# A nanobody against a Stage 0 sporulation protein A homolog

The target is a Stage 0 sporulation protein A homolog from Bacillota.

Target sequence: MNINEMTVLICDDSMFARKKLSMSISGFGVKAVYEAADGEEAVSKYKEFKPDVVFMDIIMPKVTGIEALKQIIAEDPDAKVIMASSVGTQSHLKDALKSGAVDFLQKPIADNDALNVLENVAKGVL

Starting nanobody, numbered sequentially: QVQLQESGGGLVQPGGSLRLSCAASGDLSLVSREGWYRQAPGHQRELVAVKFLSGSTNYTESVKGRFTISRDNARKMVYLQMNSLKPEDTAVYYCNAKVIKIKDGPVEAYEYWGQGTQVTVSS

A model of the two together, with the target as the first chain:
């Protein structure tokens, strides 16, 4: 598929980080960008919009990013969820990857890293 | 530091089989994914197969049903079993790993590549 046909969900409880990434991704010419500020909203919006790619912060209120990942994967085993974090423990990251996250990005997410993820999903690599 | 080394390439007849091996050394404690890529002369490097920490796998369409990626955790080895080989499978094959490292707070991701092993399927 082409990047201009892709839909993206961005899940981060930081409004600044979320809006910054949303602006970058919109600048790549994707079809739509959806946003979630907590894990509960992330799961709800995944079910509603079925985005092609999810960027998921590990630490969020209500439902954590790892719990949201597990719920999303239970609903859609083919979900393309990329976990993001600036800090973490090896056990949390291992749990996310074992639960089905397809990639991990260090925060702050650089534009070229986000674009590379979108390109890899579009090519069927992820 | 992580080092990857491929072996098992060679010359094979169409319809034959090869098993590629990738030996890994160094800090592989948290590997998000491991894979095999290939590059034919004059072409871009392309993904062949990937295995995720979840246990799921993905393959490029042209090798589905013929190639199988697997891992031996005890030996730190990744394999690519290649069956029913075709001349269009001729390429240099590279193993690849994405490794996540945690250093007193920051989380860093690194991608490592082997030097490649030649597979030639004679027509």
């Amino acid at each position: 598929m082409n990047i201009n046909e892709m839909t993206v969900l961005i899940c981060d409880d930081s409004m600044f980080a979320r809006k910054k990434l949303s602006m970058s991704i919109s600048g790549f010419g994707v079809k739509a960008v959806y946003e979630a500020a907590d894990g509960e909203e992330a799961v709800s919006k995944y079910k509603e919009f079925k985005p092609d790619v999810v960027f998921m912060d590990i630490i969020m209120p209500k439902v954590t990013g790892i719990e949201a990942l597990k719920q999303i994967i239970a609903e859609d085993p083919d979900a393309k969820v990329i976990m993001a974090s600036s800090v973490g423990t090896q056990s949390h990251l291992k749990d996310a990857l074992k639960s089905g996250a397809v990639d991990f990005l260090q925060k702050p997410i650089a534009d070229n890293d986000a674009l590379n993820v979108l390109e890899n999903v579009a090519k069927g690599v992820l | 530091q992580v080092q990857l080394q491929e072996s098992g390439g060679g010359l094979v007849q169409p319809g034959g089989s090869l098993r590629l091996s990738c030996a890994a050394s160094g800090d592989l404690s948290l590997v998000s994914r491991e894979g095999w890529y290939r590059q034919a002369p004059g072409h871009q490097r392309e993904l062949v197969a990937v295995k995720f920490l979840s246990g799921s796998t993905n393959y490029t369409e042209s090798v589905k049903g013929r190639f199988t990626i697997s891992r031996d955790n005890a030996r730190k080895m990744v394999y690519l079993q290649m069956n029913s080989l075709k001349p269009e499978d001729t390429a240099v094959y590279y193993c690849n790993a994405k490794v996540i490292k945690i250093k007193d707070g920051p989380v860093e991701a690194y991608e490592y590549w082997g030097q490649g092993t030649q597979v030639t399927v004679s027509s």

All structures and changes in binding described here are computed, and none has been checked by measurement.

## F52->Y + N58->Q + I102->M + G105->Q

In silico, this mutant should leave affinity about where it starts. In CDR2, Y52 keeps the contact with target V102 but loses target L126, and Q58 gives up a hydrogen bond to the backbone of target G124. In CDR3, M102 loses target T89, while Q105 gains a hydrogen bond to target Q90. Gains and losses may cancel, and the starting design stays.

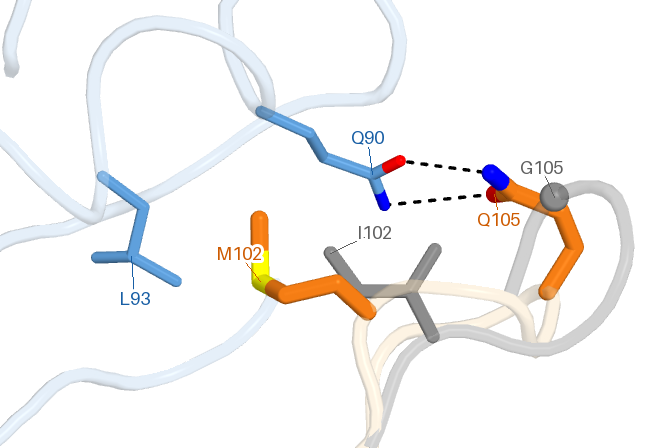
I102->M and G105->Q near target Q90 and L93, with the old binder overlaid on the new pose, old side chains gray, new ones orange and target residues blue. Throughout, dashed lines are the polar contacts of just the one model drawn; the text follows the consensus of the predictions, so the two can differ.

## S29->Q + R33->N

This pair brings a predicted loss of affinity. Both original CDR1 residues only graze the target, S29 at Q90 and R33 at V102, D103 and L126. The mutant cannot be placed reliably. Removing a positive charge near the acidic target D103 may matter, but neither mutation is tested alone.

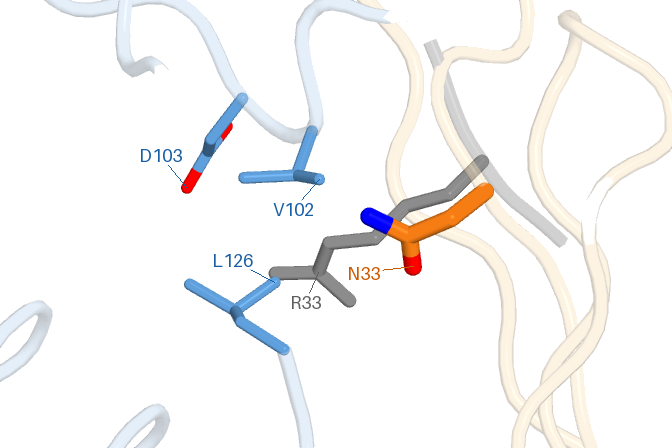
R33->N with target V102, D103 and L126.

## F52->E

With F52->E, the binder likely ranks below the best design so far. The phenylalanine rests against target V102 and L126, whereas the glutamate mutant has no dependable modelled pose. A carboxylate would plausibly pay to shed its water beside these nonpolar side chains, with nothing in return.

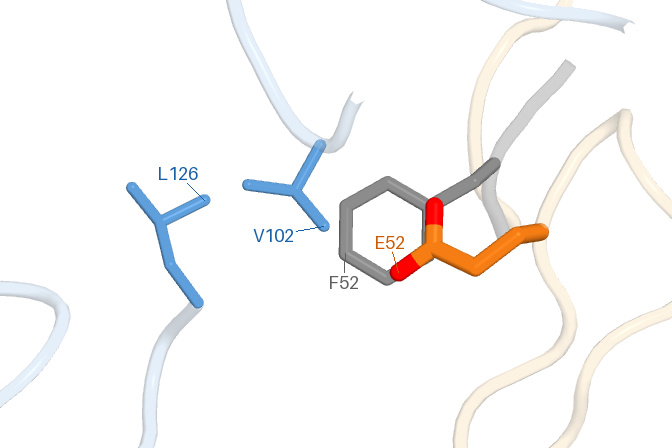
F52->E with target V102 and L126.

## L53->H

Against the target, L53->H makes for an essentially unchanged binder in the prediction. The CDR2 leucine lies along a target helix at K94, L97 and K98, and histidine keeps the latter two. The contact with K94 appears dispensable, though the mutation is not retained.

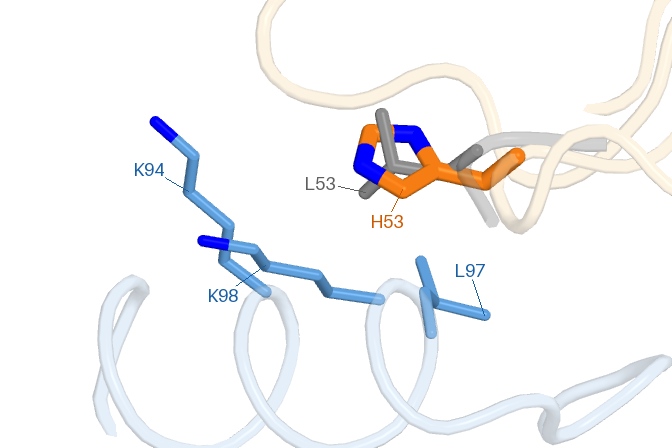
L53->H with target K94, L97 and K98.

## G105->T

By computation, G105->T should not alter affinity appreciably. The glycine skims the target loop at S86, V87 and G88, and threonine only brushes V87. Binder R33 picks up a contact with target L126, to no evident benefit. The starting design remains the reference.

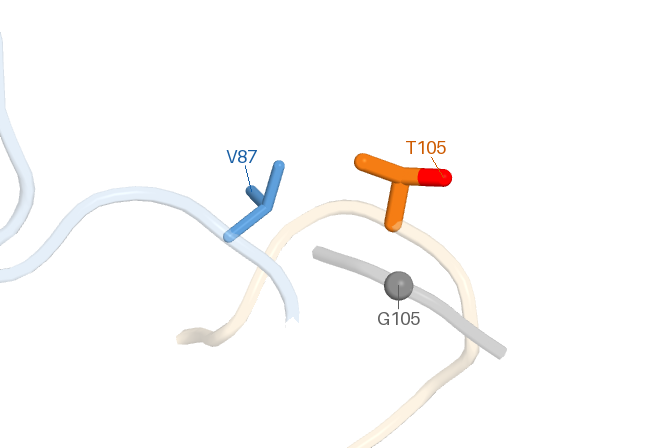
G105->T near target V87, with the old binder overlaid on the new pose.

## R33->Y + V50->L + F52->I + S54->I

Predicted affinity falls for this mutant, and its position on the target is uncertain. Before the change, binder F52 contacts target V102 and L126, while S54 lies against target K98 and forms a backbone hydrogen bond with target L97. R33 and V50 are marginal contacts. Branched isoleucines might fit CDR2 poorly, but no single mutation can be blamed.

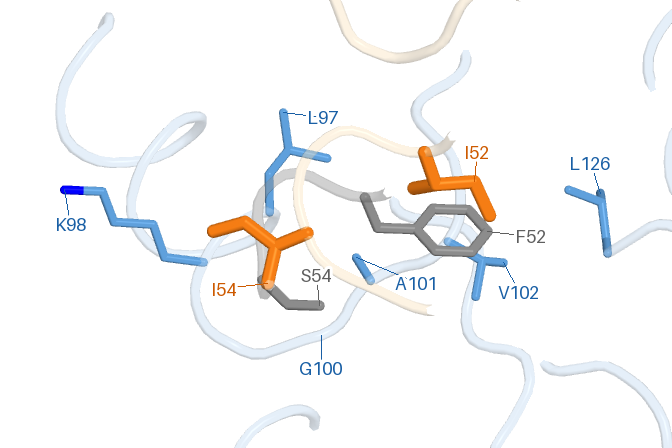
S54->I and F52->I with target L97, K98, G100, A101, V102 and L126.

## F52->L

The F52->L mutant is expected to outrank the best design so far, and it is carried forward. Leucine stays on target V102 and releases L126. Nearby, binder N58 trades its hydrogen bond to target G124 for packing against V125. Set beside the glutamate result, this suggests that the site suits a nonpolar side chain and does not need a ring.

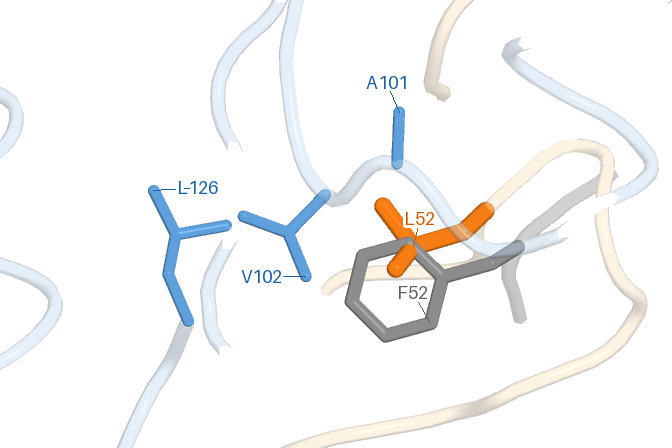
F52->L with target A101, V102 and L126.

## S32->A + E108->T

Together these make for a better predicted binder, and both are kept. Residue 32 in CDR1 sits against target L97 before and after, and residue 108 in CDR3 stays at the fringe of target Q106. Dropping a hydroxyl beside a leucine is chemically reasonable, but the unchanged contacts do not show which mutation helps.

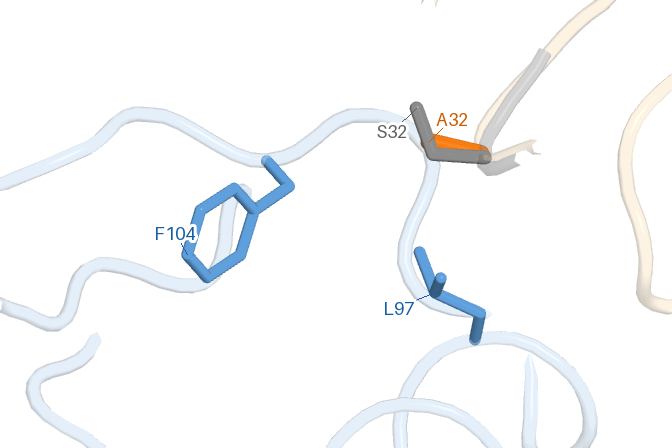
S32->A with target L97 and F104.

## N58->Y

In silico, N58->Y should have little effect on affinity. Asparagine contacts target V125, and the larger ring extends to L126. Covering more of the target's C-terminal tail seems to earn nothing here, so N58 stays.

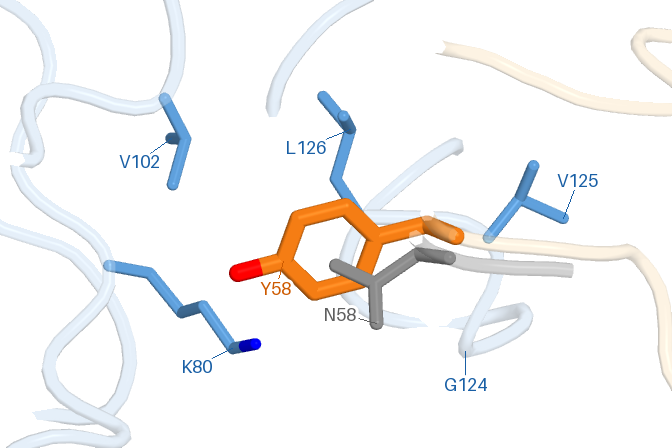
N58->Y with target K80, V102, G124, V125 and L126.

## R33->V + V107->Q

The predicted result is a large affinity loss, with no trustworthy pose. In the best design so far, binder R33 now forms a salt bridge with target D103. Binder V107 nestles among target S86, V87, L93 and F104, with a backbone hydrogen bond to S86. The mutant both removes the charge and puts a polar amide at a largely nonpolar site, and either could be costly.

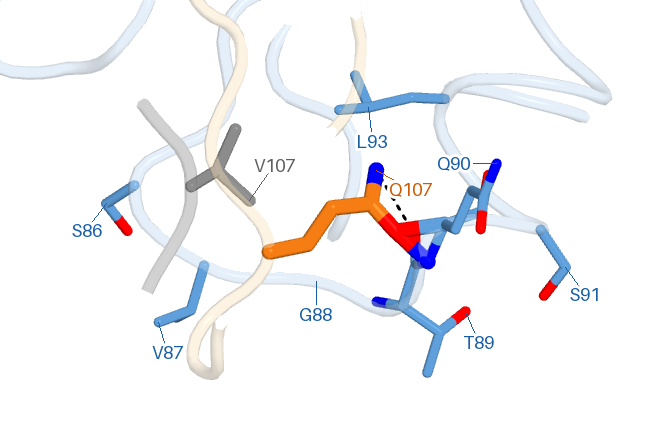
V107->Q with target S86, V87, G88, T89, Q90, S91 and L93.

## A109->V

With A109->V, the binder likely binds more tightly in the model, and the mutation is adopted. This CDR3 alanine lies against target F104 and hydrogen bonds through the backbone to target Q106. Valine preserves both interactions and adds packing against Q106. Its extra methyl groups probably fill space along the target strand without disturbing the backbone.

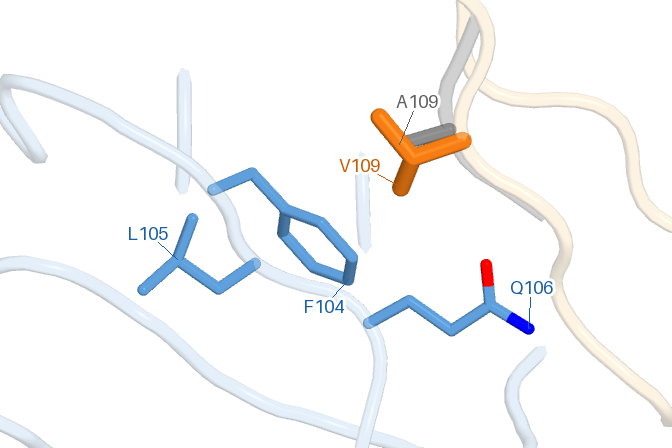
A109->V with target F104, L105 and Q106.

## R33->L + I102->Y + T108->Y + V109->S

These mutations make for a much worse predicted binder, whose pose is unresolved. Leucine cannot reproduce the salt bridge from R33 to target D103, and serine lacks the nonpolar surface that V109 offers target F104 and Q106. Bulky rings also replace I102, which contacts target T89, Q90 and L93, and the peripheral T108. The separate costs are unknown.

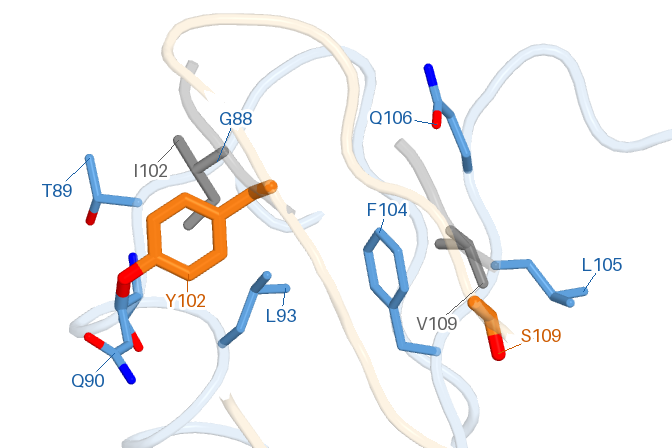
I102->Y and V109->S with target G88, T89, Q90, L93, F104, L105 and Q106.

## L53->Y + N58->G + I102->V + E111->N

By computation, this set should raise affinity, and it becomes the best design so far. Binder Y53 holds target L97 and K98 but leaves K94, and binder V102 holds target T89 and L93 but leaves Q90. G58 hardly reaches target V125, and residue 111 has no lasting contact in either form. Binder S54 also loses its packing on target K98. A thinner set of contacts does not explain the gain, which belongs to the group as a whole.

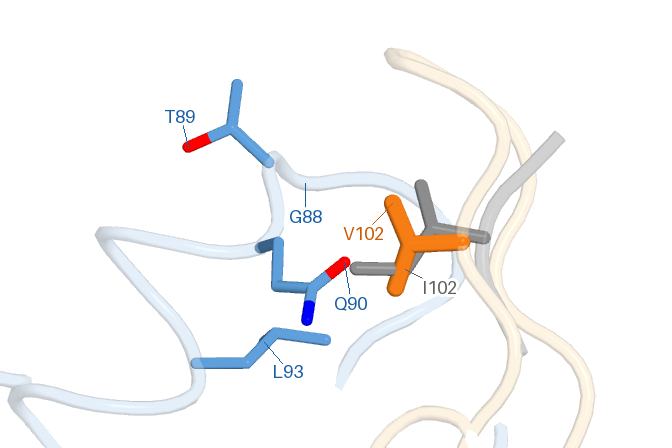
I102->V with target G88, T89, Q90 and L93.

## V107->Y

V107->Y gives a steep drop in predicted affinity. Tyrosine gains packing and a hydrogen bond at target S85, but loses valine's contact with target F104 and its backbone hydrogen bond to target S86. Binder V102 also parts from target L93, and binder V109 stops packing against target Q106. The ring appears too large for the site and may displace the surrounding CDR3.

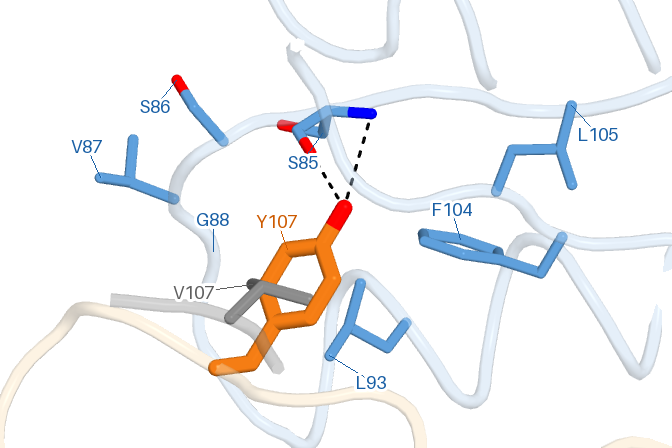
V107->Y with target S85, S86, V87, G88, L93, F104 and L105.

## G58->Y + Y59->M + D104->Q + V107->S

This mutant is expected to rank far below the best design so far. Binder Y58 reaches target V102 and L126, M59 remains marginal, and Q104 loses aspartate's faint touch on target G88 and T89. S107 hydrogen bonds to target S85 and S86 but abandons valine's packing, including that on target V87, L93 and F104. Binder G105 loses its backbone hydrogen bond to target G88, and V50 leaves target V125. An underfilled site at 107 is a plausible cause, though it is not isolated.

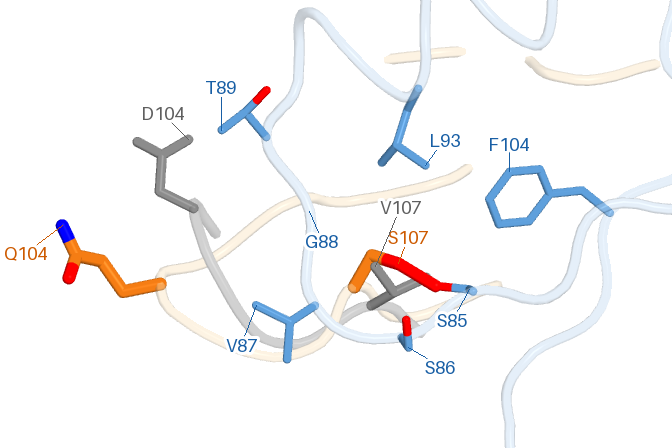
V107->S and D104->Q with target S85, S86, V87, G88, T89, L93 and F104.

## V50->L

Against the target, V50->L makes for a weaker predicted binder. Valine in CDR2 rests on target V125, and leucine adds L126. The contacts do not account for the loss, although valine's general preference for strands could contribute. V50 stays.

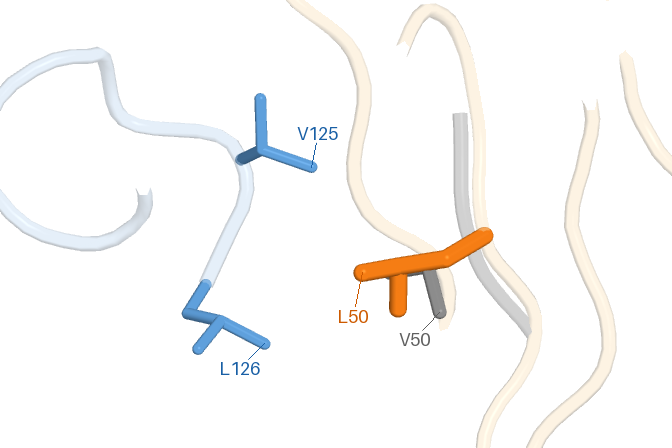
V50->L with target V125 and L126.

## A32->R

In silico, A32->R should lower affinity. Arginine keeps alanine's contact with target L97, reaches F104, hydrogen bonds to the backbone of target V102 and forms a salt bridge with target D103. Meanwhile, binder R33 loses its packing on D103. That aspartate already pairs with binder R33 and K98, so another bulky cation may simply compete with them. A32 stays.

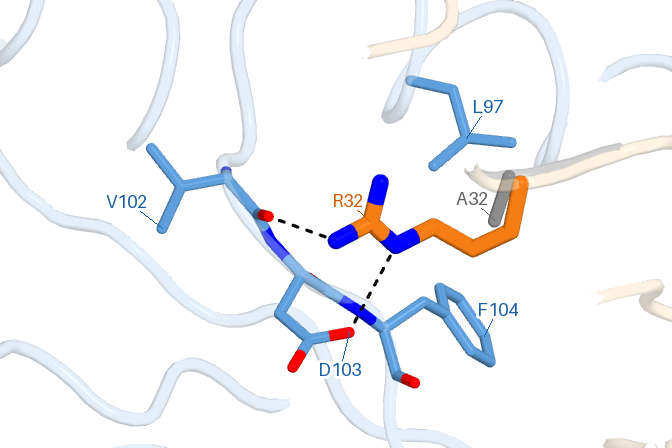
A32->R with target L97, V102, D103 and F104.

## The final design

The best design overall carries S32->A + F52->L + L53->Y + N58->G + I102->V + E108->T + A109->V + E111->N. It is predicted to bind far better than the starting nanobody, with a confidently modelled interface.

Final sequence: QVQLQESGGGLVQPGGSLRLSCAASGDLSLVAREGWYRQAPGHQRELVAVKLYSGSTGYTESVKGRFTISRDNARKMVYLQMNSLKPEDTAVYYCNAKVIKVKDGPVTVYNYWGQGTQVTVSS

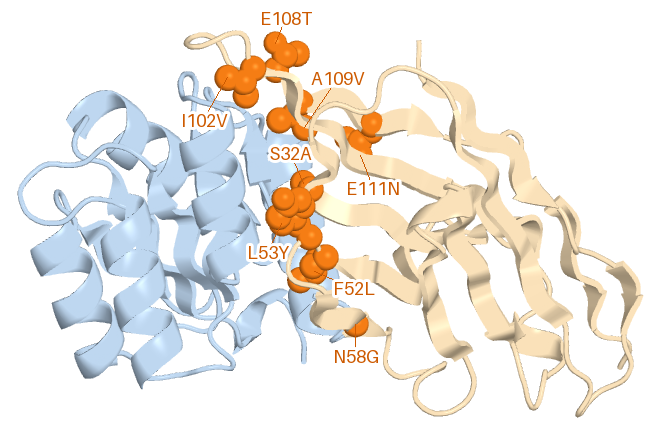
The final complex, with the target pale blue, the binder pale orange and side chains that differ from the start as orange spheres.

## What this target wants from a binder

The predictions favor compact nonpolar side chains in CDR3. Binder V107 fits among target V87, L93 and F104, while V109 and I100 also cover F104, and binder V102 meets target T89 and L93. Backbone hydrogen bonds from binder residues 105, 107 and 109 to target G88, S86 and Q106 hold the loop in place.

In CDR1 and CDR2, the predictions favor a small residue at 32 against target L97, leucine at 52 against target V102, and valine at 50 against target V125. Binder L30 and Y53 cover the helix around target L97, and framework L47 meets target N120 and V125. Positions 53 and 58 appear relatively tolerant. Binder R33 and K98 supply positive charge for target D103, and every mutant lacking R33 fares worse, though always alongside other mutations.

The changes to avoid, on these predictions, are glutamate at 52, arginine at 32, leucine at 50 and tyrosine at 107, with polar replacements at 107 also suspect. Additional contacts alone do not reliably improve predicted binding, and matching each side chain to the size and polarity of its site is the better guide.